# Nanobody mutations against an Actinomycetes nuclear transport factor 2 family protein

The target was a nuclear transport factor 2 family protein from Actinomycetes.

Target sequence: MPIAMDPRPLTPGERAVINLILANEFPGAAELRTQVGFARVVAQWAADSASVDLEVLEGAPRSPAAAGVIPVDATVVDESGSLFGEILLWATDGYLSAIEYAWYGDEPPSALPDIGLISTEARA

Starting nanobody, numbered sequentially along the chain: QLQLVESGGGLVQAGGSLRLSCTASGSTYRMGWFRQGPGKEREFVAVINLEIDKTYYVDSVKGRFTISRDNAKNTLYLQMNSLKSEDTAVYYCAASRPGRGFFDYWGKGTRVTVSS

Here is the predicted structure of the unmutated complex.
């Protein structure tokens, strides 16, 4: 159950990850890129989770094709190059709505990974 | 409360094959296999993300192991081919519920022993 919070700006890490994902080409990507400056974090998915819900403030363009998981695979490796997790960027009704960081290790990460550990690929 | 029940472990000679099964008692968002070898920390083996229909593997098992799911039976499989002694471990099924970004349900594990 998400933990609501006072809206806050994206951290530099959150912005970097979102920008990395949205740098890929897919229908509606340009509108979503513009939304980044309007995005606020409004909830965490769990205590100390790097997964968060987003709200896009009024004034940003809607991306009509964006619903569900943005069609970009984002895989996360650890420092040894082994698969550690994945990042999913969500949109609802044409607006960015969540960053999801799934990890496959024992300890929850306290922050999104450095973008040097993330590989992205647009889904066909 | 989601329950996961593994089966299919056993003793097999190197080069052999086993198929592990894991039945979930409810809805899942991700399912996966982890393993813990003697004296080692638990490590990721394979995952299927049901939201985007994608599978991922640790490099050491690529080409040898295949993860799959029978959605009608809520059952996850791991087909393990060309087994090596370093695959010896307790294999755990894991799952996440919808709306969770991590594995929060774990089975009791099934032991796989690969003899030379």
């Amino acid at each position: 159950m998400p933990i609501a919070m006072d809206p806050r700006p994206l951290t530099p890490g959150e912005r970097a990850v979102i920008n990395l994902i949205l740098a890929n080409e897919f229908p509606g990507a340009a509108e979503l890129r513009t939304q980044v400056g309007f995005a606020r974090v409004v909830a965490q998915w769990a205590a100390d989770s790097a997964s968060v819900d987003l709200e896009v403030l009024e004034g940003a363009p809607r991306s009509p094709a964006a619903a569900g998981v943005i069609p970009v695979d984002a895989t996360v490796v650890d420092e040894s190059g082994s698969l550690f997790g994945e990042i999913l960027l969500w949109a609802t009704d044409g607006y960015l709505s969540a960053i999801e960081y799934a990890w496959y290790g024992d300890e929850p990460p306290s922050a999104l990974p450095d973008i040097g550990l993330i590989s992205t690929e647009a889904r066909a | 409360q989601l329950q996961l029940v593994e089966s299919g472990g056993g003793l097999v000679q190197a080069g052999g094959s086993l198929r592990l099964s894991c039945t979930a008692s409810g809805s899942t968002y991700r399912m996966g296999w982890f393993r813990q070898g003697p004296g080692k920390e638990r490590e990721f083996v394979a995952v299927i993300n049901l939201e985007i229909d994608k599978t991922y593997y640790v490099d050491s098992v690529k080409g040898r192991f295949t993860i799959s799911r029978d959605n009608a039976k809520n059952t996850l499989y791991l087909q393990m081919n060309s087994l090596k002694s370093e695959d010896t471990a307790v294999y755990y099924c894991a799952a996440s519920r919808p709306g969770r970004g991590f594995f929060d349900y774990w089975g009791k594990g099934t032991r796989v022993t690969v003899s030379s």

All complexes were modeled, and the binding outcomes drawn from them were predicted rather than measured.

## R30Q/R100H/G101K/F102Y

The R30Q/R100H/G101K/F102Y mutant underperformed the starting design by a wide margin in silico and was discarded. Binder Arg30 had formed salt bridges with target Glu86 and Glu100, and binder Phe102 had rested against target Trp103, while binder Arg100 and Gly101 only grazed the surface. Neutral glutamine could not preserve the salt bridges, but the mutant had no reliable pose, and no single mutation could be blamed.

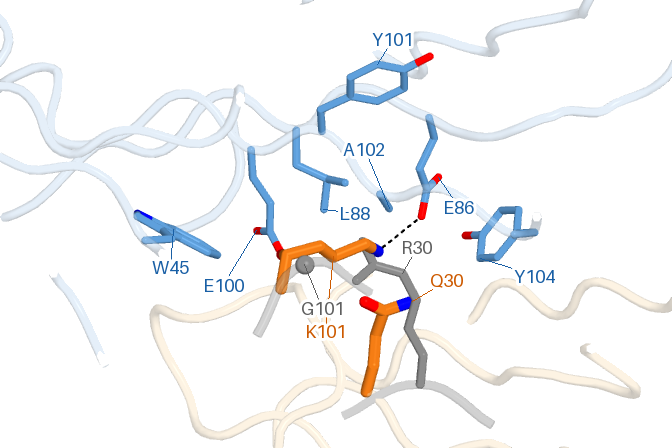
G101K and R30Q near target Trp45, Glu86 and Glu100, with old side chains in gray, new ones in orange and target residues in blue. Only one of the repeated predictions is pictured each time, with dashes for its possible hydrogen bonds; only those that persist from model to model count as bonds in the text.

## I52E

I52E underperformed in silico, leaving the starting design as the incumbent. Binder Ile52 had packed against target Val69 and Arg123, whereas the mutant could not be placed with confidence. Although glutamate might have paired with the arginine, the result suggested that this patch preferred a nonpolar partner.

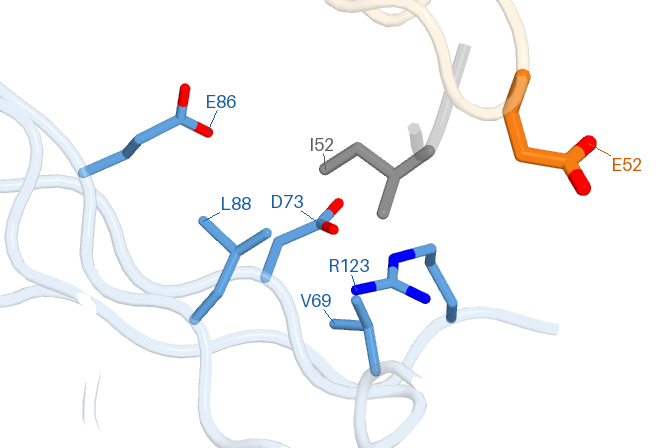
I52E overlaid on the earlier pose, near target Val69, Asp73 and Arg123.

## G101M

G101M also underperformed the incumbent in silico and was dropped. Binder Gly101 had lightly brushed target Trp45 and the strand from Glu100 to Trp103. The mutant's placement was uncertain, but a long methionine may have needed more room than this close approach allowed.

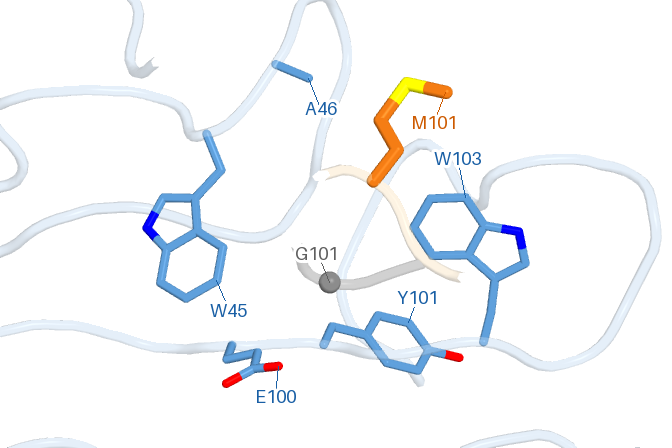
G101M overlaid on the earlier pose, beside target Trp45, Tyr101 and Trp103.

## R30Y

R30Y outperformed the starting design in silico and became the incumbent. In place of arginine's salt bridges to target Glu86 and Glu100, binder Tyr30 hydrogen-bonded to target Glu86 and packed against both it and Ala102. Elsewhere, binder Phe103 lost its packing against target Tyr104. A ring that covered the strand surface while keeping a polar link apparently outweighed those losses.

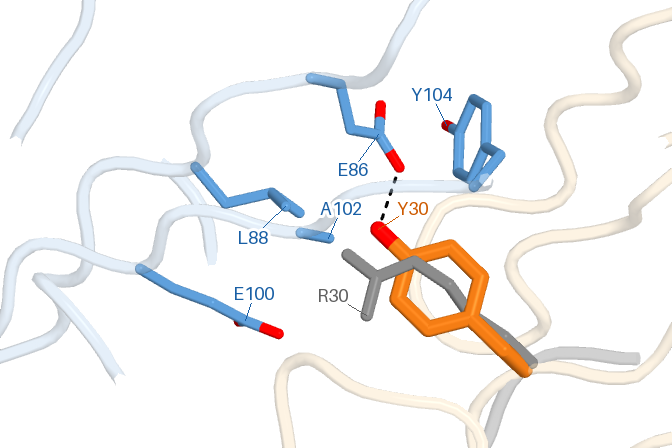
R30Y with target Glu86, Glu100 and Ala102.

## Y29I/Y30L/N49R/E51I

Combining Y29I/Y30L/N49R/E51I gave a mutant that greatly underperformed in silico and was rejected. Binder Tyr29 had hydrogen-bonded to target Glu100, binder Tyr30 and Asn49 had done so to target Glu86, and binder Glu51 had lain against target Trp90. No dependable complex emerged. Disruption of the hydrogen bonds was a plausible cause, although the individual effects could not be separated.

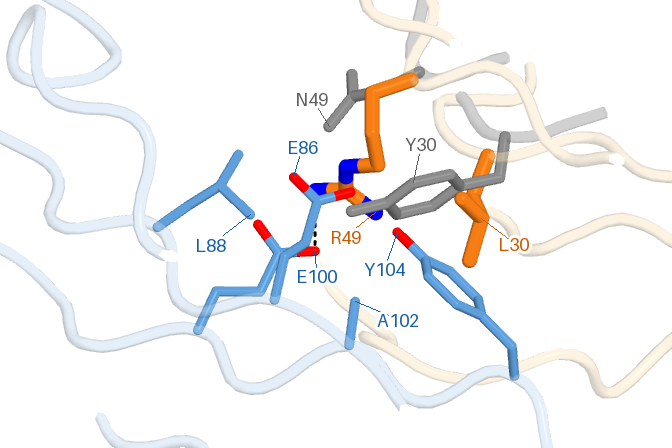
N49R and Y30L near target Glu86, Leu88 and Ala102.

## G101S

In silico, G101S outperformed the incumbent, and it was carried forward with R30Y. Binder Gly101 had by then formed a main-chain hydrogen bond with the backbone of target Trp103. Serine instead bonded to the backbone of target Tyr101 and packed against target Glu100 and Ala102. Its small, polar side chain probably added contact without crowding the strand.

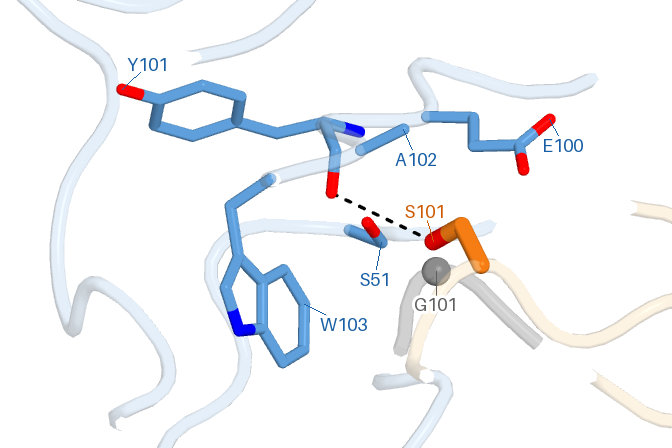
G101S beside target Glu100, Tyr101, Ala102 and Trp103.

## E51L

E51L underperformed the incumbent in silico and was set aside. Both glutamate and leucine at binder position 51 packed against target Trp90, so the contacts did not explain the decline.

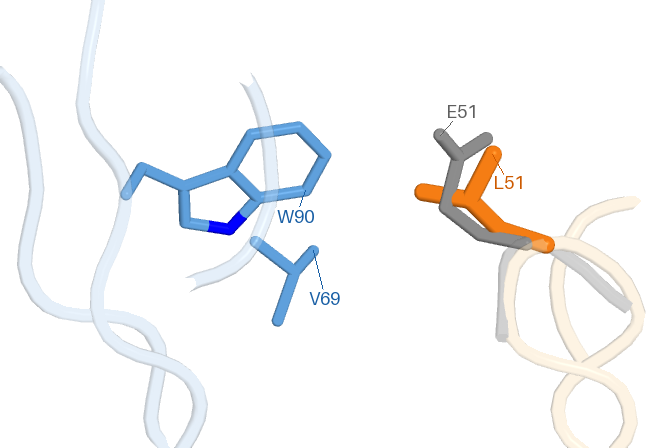
E51L with target Val69 and Trp90.

## G99Y

The G99Y mutant underperformed in silico and was not retained. Binder Gly99 had only skimmed target Trp45, whereas tyrosine packed against that residue and target Pro2. The added contact brought no net benefit, perhaps because the binder loop depended on glycine's flexibility.

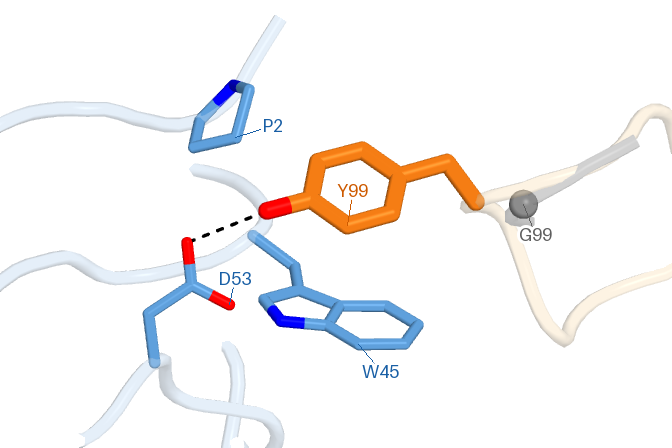
G99Y near target Pro2, Trp45 and Asp53.

## R100G

With R100G, the design underperformed in silico, so arginine stayed. Binder Arg100 had made marginal contact with target Glu100, and glycine made similarly faint contact with target Trp45. These contacts explained little, though losing a positive charge near an acidic residue may have mattered in this background.

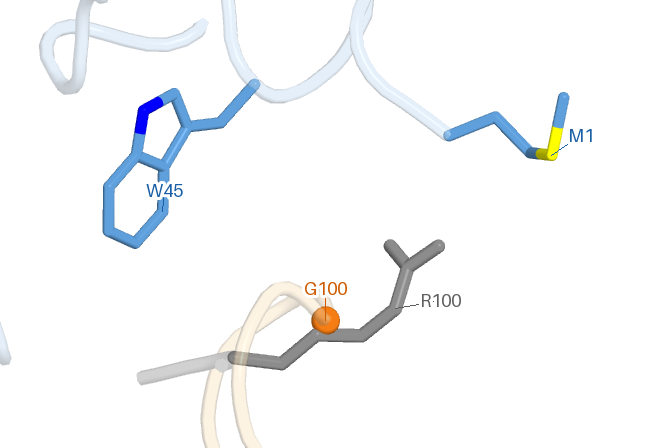
R100G near target Met1 and Trp45.

## S101K

S101K underperformed the incumbent in silico and was discarded. Binder Ser101 had packed against target Glu100 and Ala102 and bonded to the backbone of target Tyr101, but lysine held no persistent contact. As with methionine, a long side chain seemed to fit poorly, even with a charge complementary to the nearby glutamate.

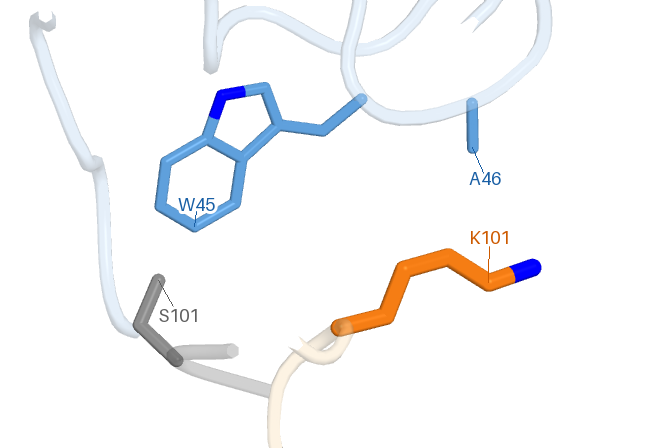
S101K near target Trp45 and Ala46, with the old binder overlaid on the new pose.

## Y29R/I52G/F102E/F103L

Y29R/I52G/F102E/F103L underperformed severely in silico, and the incumbent stood. Binder Tyr29 had bonded to target Glu100, binder Ile52 had covered target Val69 and Arg123, and binder Phe102 had met target Trp103. Binder Phe103 had made only glancing contact. The mutant lacked a credible pose, possibly because so much nonpolar surface was removed at once.

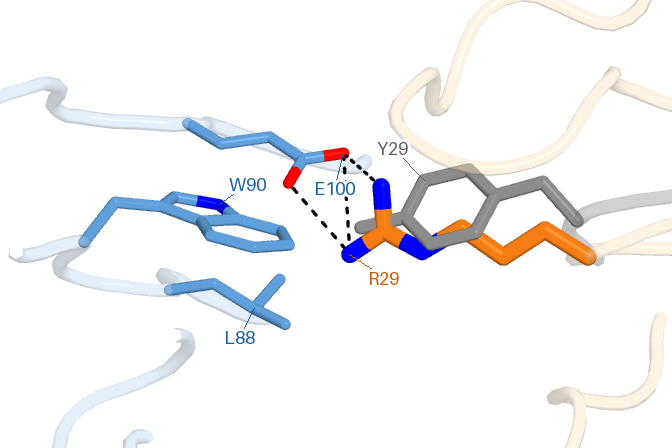
Y29R with target Leu88, Trp90 and Glu100.

## E51L/I52L/F102E/D104I

The E51L/I52L/F102E/D104I mutant outperformed the incumbent in silico, and all four mutations were carried forward. Their packing partners were unchanged: binder Leu51 met target Trp90, binder Leu52 met target Val69 and Arg123, and binder Glu102 met target Trp103. Binder residue 104 had no stable target contact before or after. Elsewhere, binder Arg100 gained packing against target Trp45, and binder Ser101 lost its bond to the backbone of target Tyr101.

These shifts did not clearly account for the gain. Because E51L had been unfavorable alone, its companions presumably offset or altered its effect.

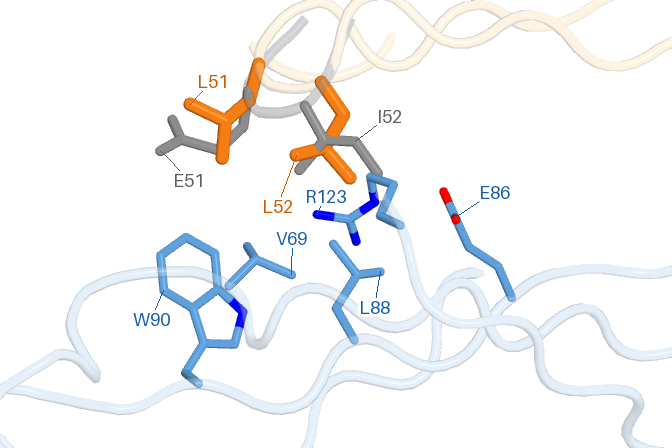
I52L and E51L beside target Val69, Trp90 and Arg123.

## R100G in the E51L/I52L/F102E/D104I background

Repeated on the new incumbent, R100G again underperformed in silico and was dropped. Binder Arg100 had packed against target Pro2 and Trp45, while glycine scarcely reached the tryptophan. Uncompensated loss of this packing may have contributed, although the mutation had also been unfavorable before that packing appeared.

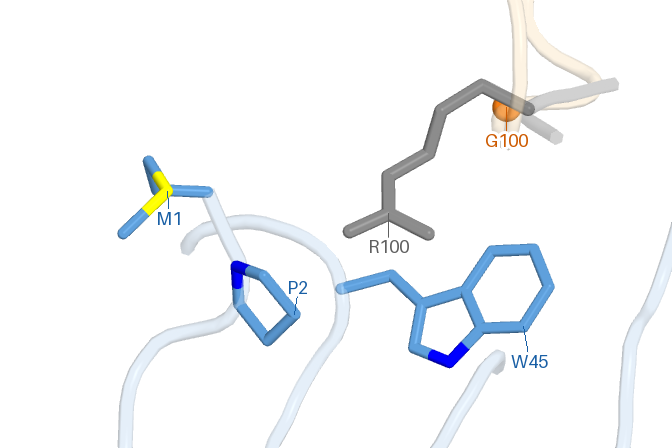
R100G with target Met1, Pro2 and Trp45.

## N49E/L51W/K54Y/R100W

N49E/L51W/K54Y/R100W heavily underperformed the incumbent in silico and was rejected. Binder Asn49 had hydrogen-bonded to target Glu86, and binder Lys54 had formed a salt bridge with target Asp73. Binder Leu51 had contacted target Trp90, and binder Arg100 target Pro2 and Trp45. No trustworthy pose was found. Adding an acid and removing a base near target carboxylates probably hurt, though the bulky aromatic rings could also have interfered.

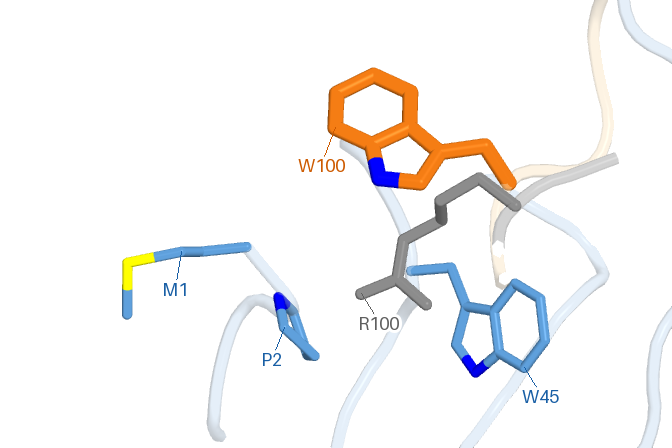
R100W overlaid on the earlier pose, near target Met1, Pro2 and Trp45.

## L50F/L52I/Y56G/R100G

In silico, L50F/L52I/Y56G/R100G outperformed the incumbent and replaced it. Binder residue 50 still made no lasting target contact, and the restored Ile52 packed against target Val69 and Arg123, as leucine had. Binder Tyr56 had packed against target Leu83, Glu86 and Tyr104 and bonded to that glutamate, whereas glycine only grazed the leucine. Binder Gly100 lost arginine's packing and merely brushed target Trp45 and Glu100.

Other contacts shifted too. Binder Tyr30 gained packing against target Leu88, and binder Lys54 gained a hydrogen bond to target Thr75 while losing its salt bridge to target Asp73. Binder Tyr29 disengaged from target Glu100, and binder Glu41 approached the like-charged target Asp106. The interface may have resettled enough to absorb the cost of R100G, but no mutation could be credited individually.

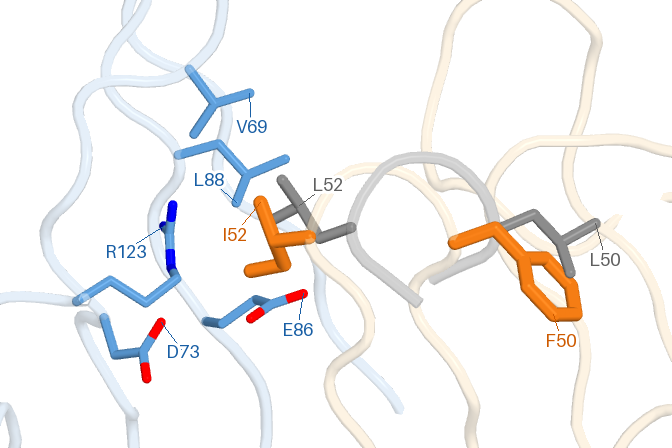
L52I and L50F near target Val69, Leu88 and Arg123.

## L51V/I52Y/G100V/S101N

The L51V/I52Y/G100V/S101N mutant underperformed by a large margin in silico and was discarded. Binder Leu51 had rested on target Trp90, and binder Ile52 on target Val69 and Arg123. Next to the barely engaged binder Gly100, Ser101 had hydrogen-bonded to target Glu100 and packed against target Ala102. Larger side chains at binder positions 52, 100 and 101 may have crowded the interface, but the pose was too uncertain to tell.

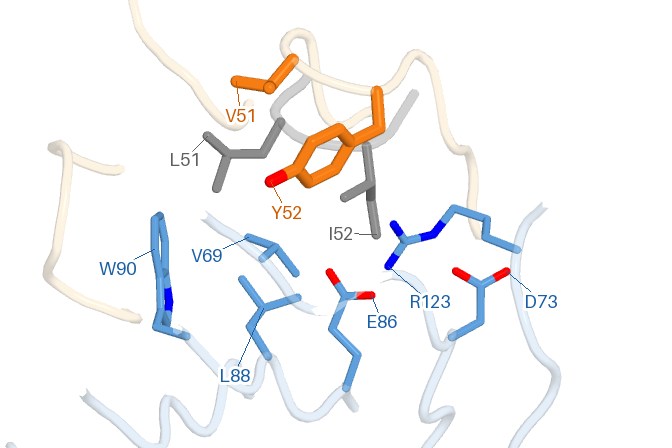
I52Y and L51V overlaid on the earlier pose, with target Val69, Trp90 and Arg123.

## K54E

On its own, K54E greatly underperformed the incumbent in silico and was not kept. Binder Lys54 had packed against target Asp73, hydrogen-bonded to target Thr75 and formed a salt bridge with target Glu86. The mutant could not be positioned reliably, consistent with repulsion between the new glutamate and this acidic patch.

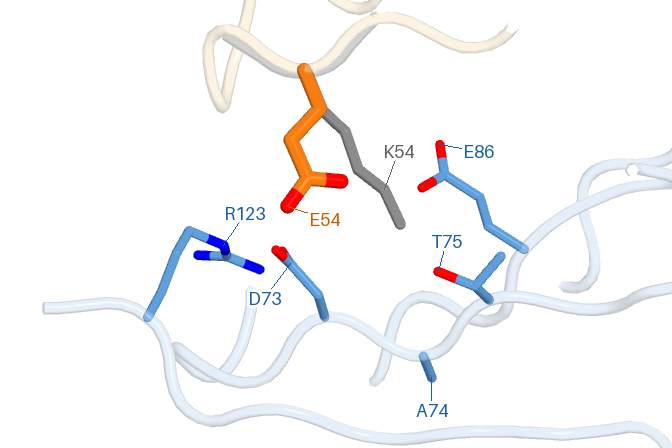
K54E overlaid on the earlier pose, beside target Asp73, Thr75 and Glu86.

## K54V

K54V likewise underperformed sharply in silico, leaving the incumbent unchanged. Valine could not reproduce lysine's polar contacts with target Thr75 and Glu86, and no convincing complex resulted. Since valine was uncharged, losing the long, positive side chain appeared costly even without added repulsion.

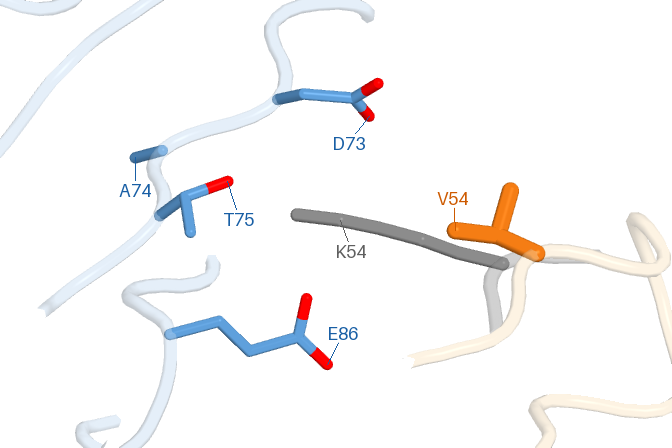
K54V overlaid on the earlier pose, near target Asp73, Thr75 and Glu86.

## Final design

The best design carried R30Y/L50F/E51L/Y56G/R100G/G101S/F102E/D104I. It far outperformed the starting nanobody in silico, and its interface was predicted with confidence.

Final sequence: QLQLVESGGGLVQAGGSLRLSCTASGSTYYMGWFRQGPGKEREFVAVINFLIDKTGYVDSVKGRFTISRDNAKNTLYLQMNSLKSEDTAVYYCAASRPGGSEFIYWGKGTRVTVSS

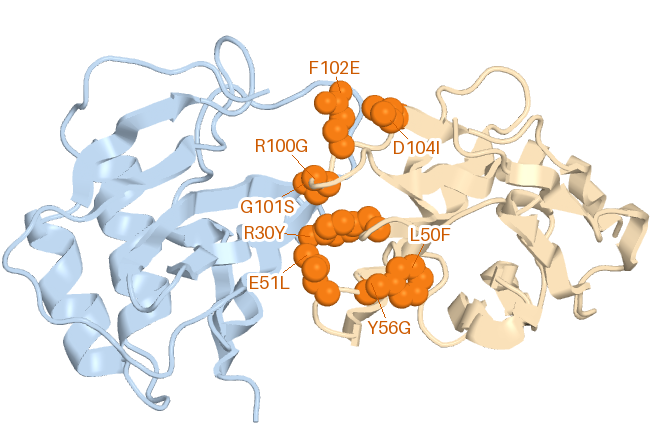
The final complex, with the target in pale blue, the binder in pale orange and side chains that differ from the start as orange spheres.

## What the predictions favored

The predictions favored a binder that surrounded target Glu86 with polar partners and covered the neighboring strands. Binder Tyr30 supplied both a hydrogen bond and aromatic packing, Asn49 added hydrogen bonding, and Lys54 provided a long, positive side chain. Binder position 101 favored a small, polar serine against target Glu100 and Ala102. Single mutations supported the choices at positions 30, 54 and 101.

Nonpolar packing completed the modeled interface: binder Ile52 against target Val69 and Arg123, and binder Phe44, Val47 and Phe103 against target Tyr104. Binder Leu51 and Glu102 covered target Trp90 and Trp103, respectively, but neither was shown to help alone.

The changes to avoid in the binder were an acid at position 52, an acid or a short nonpolar residue at 54, tyrosine at 99 and long side chains at 101. E51L and R100G were disfavored singly and were retained only in combination with other mutations.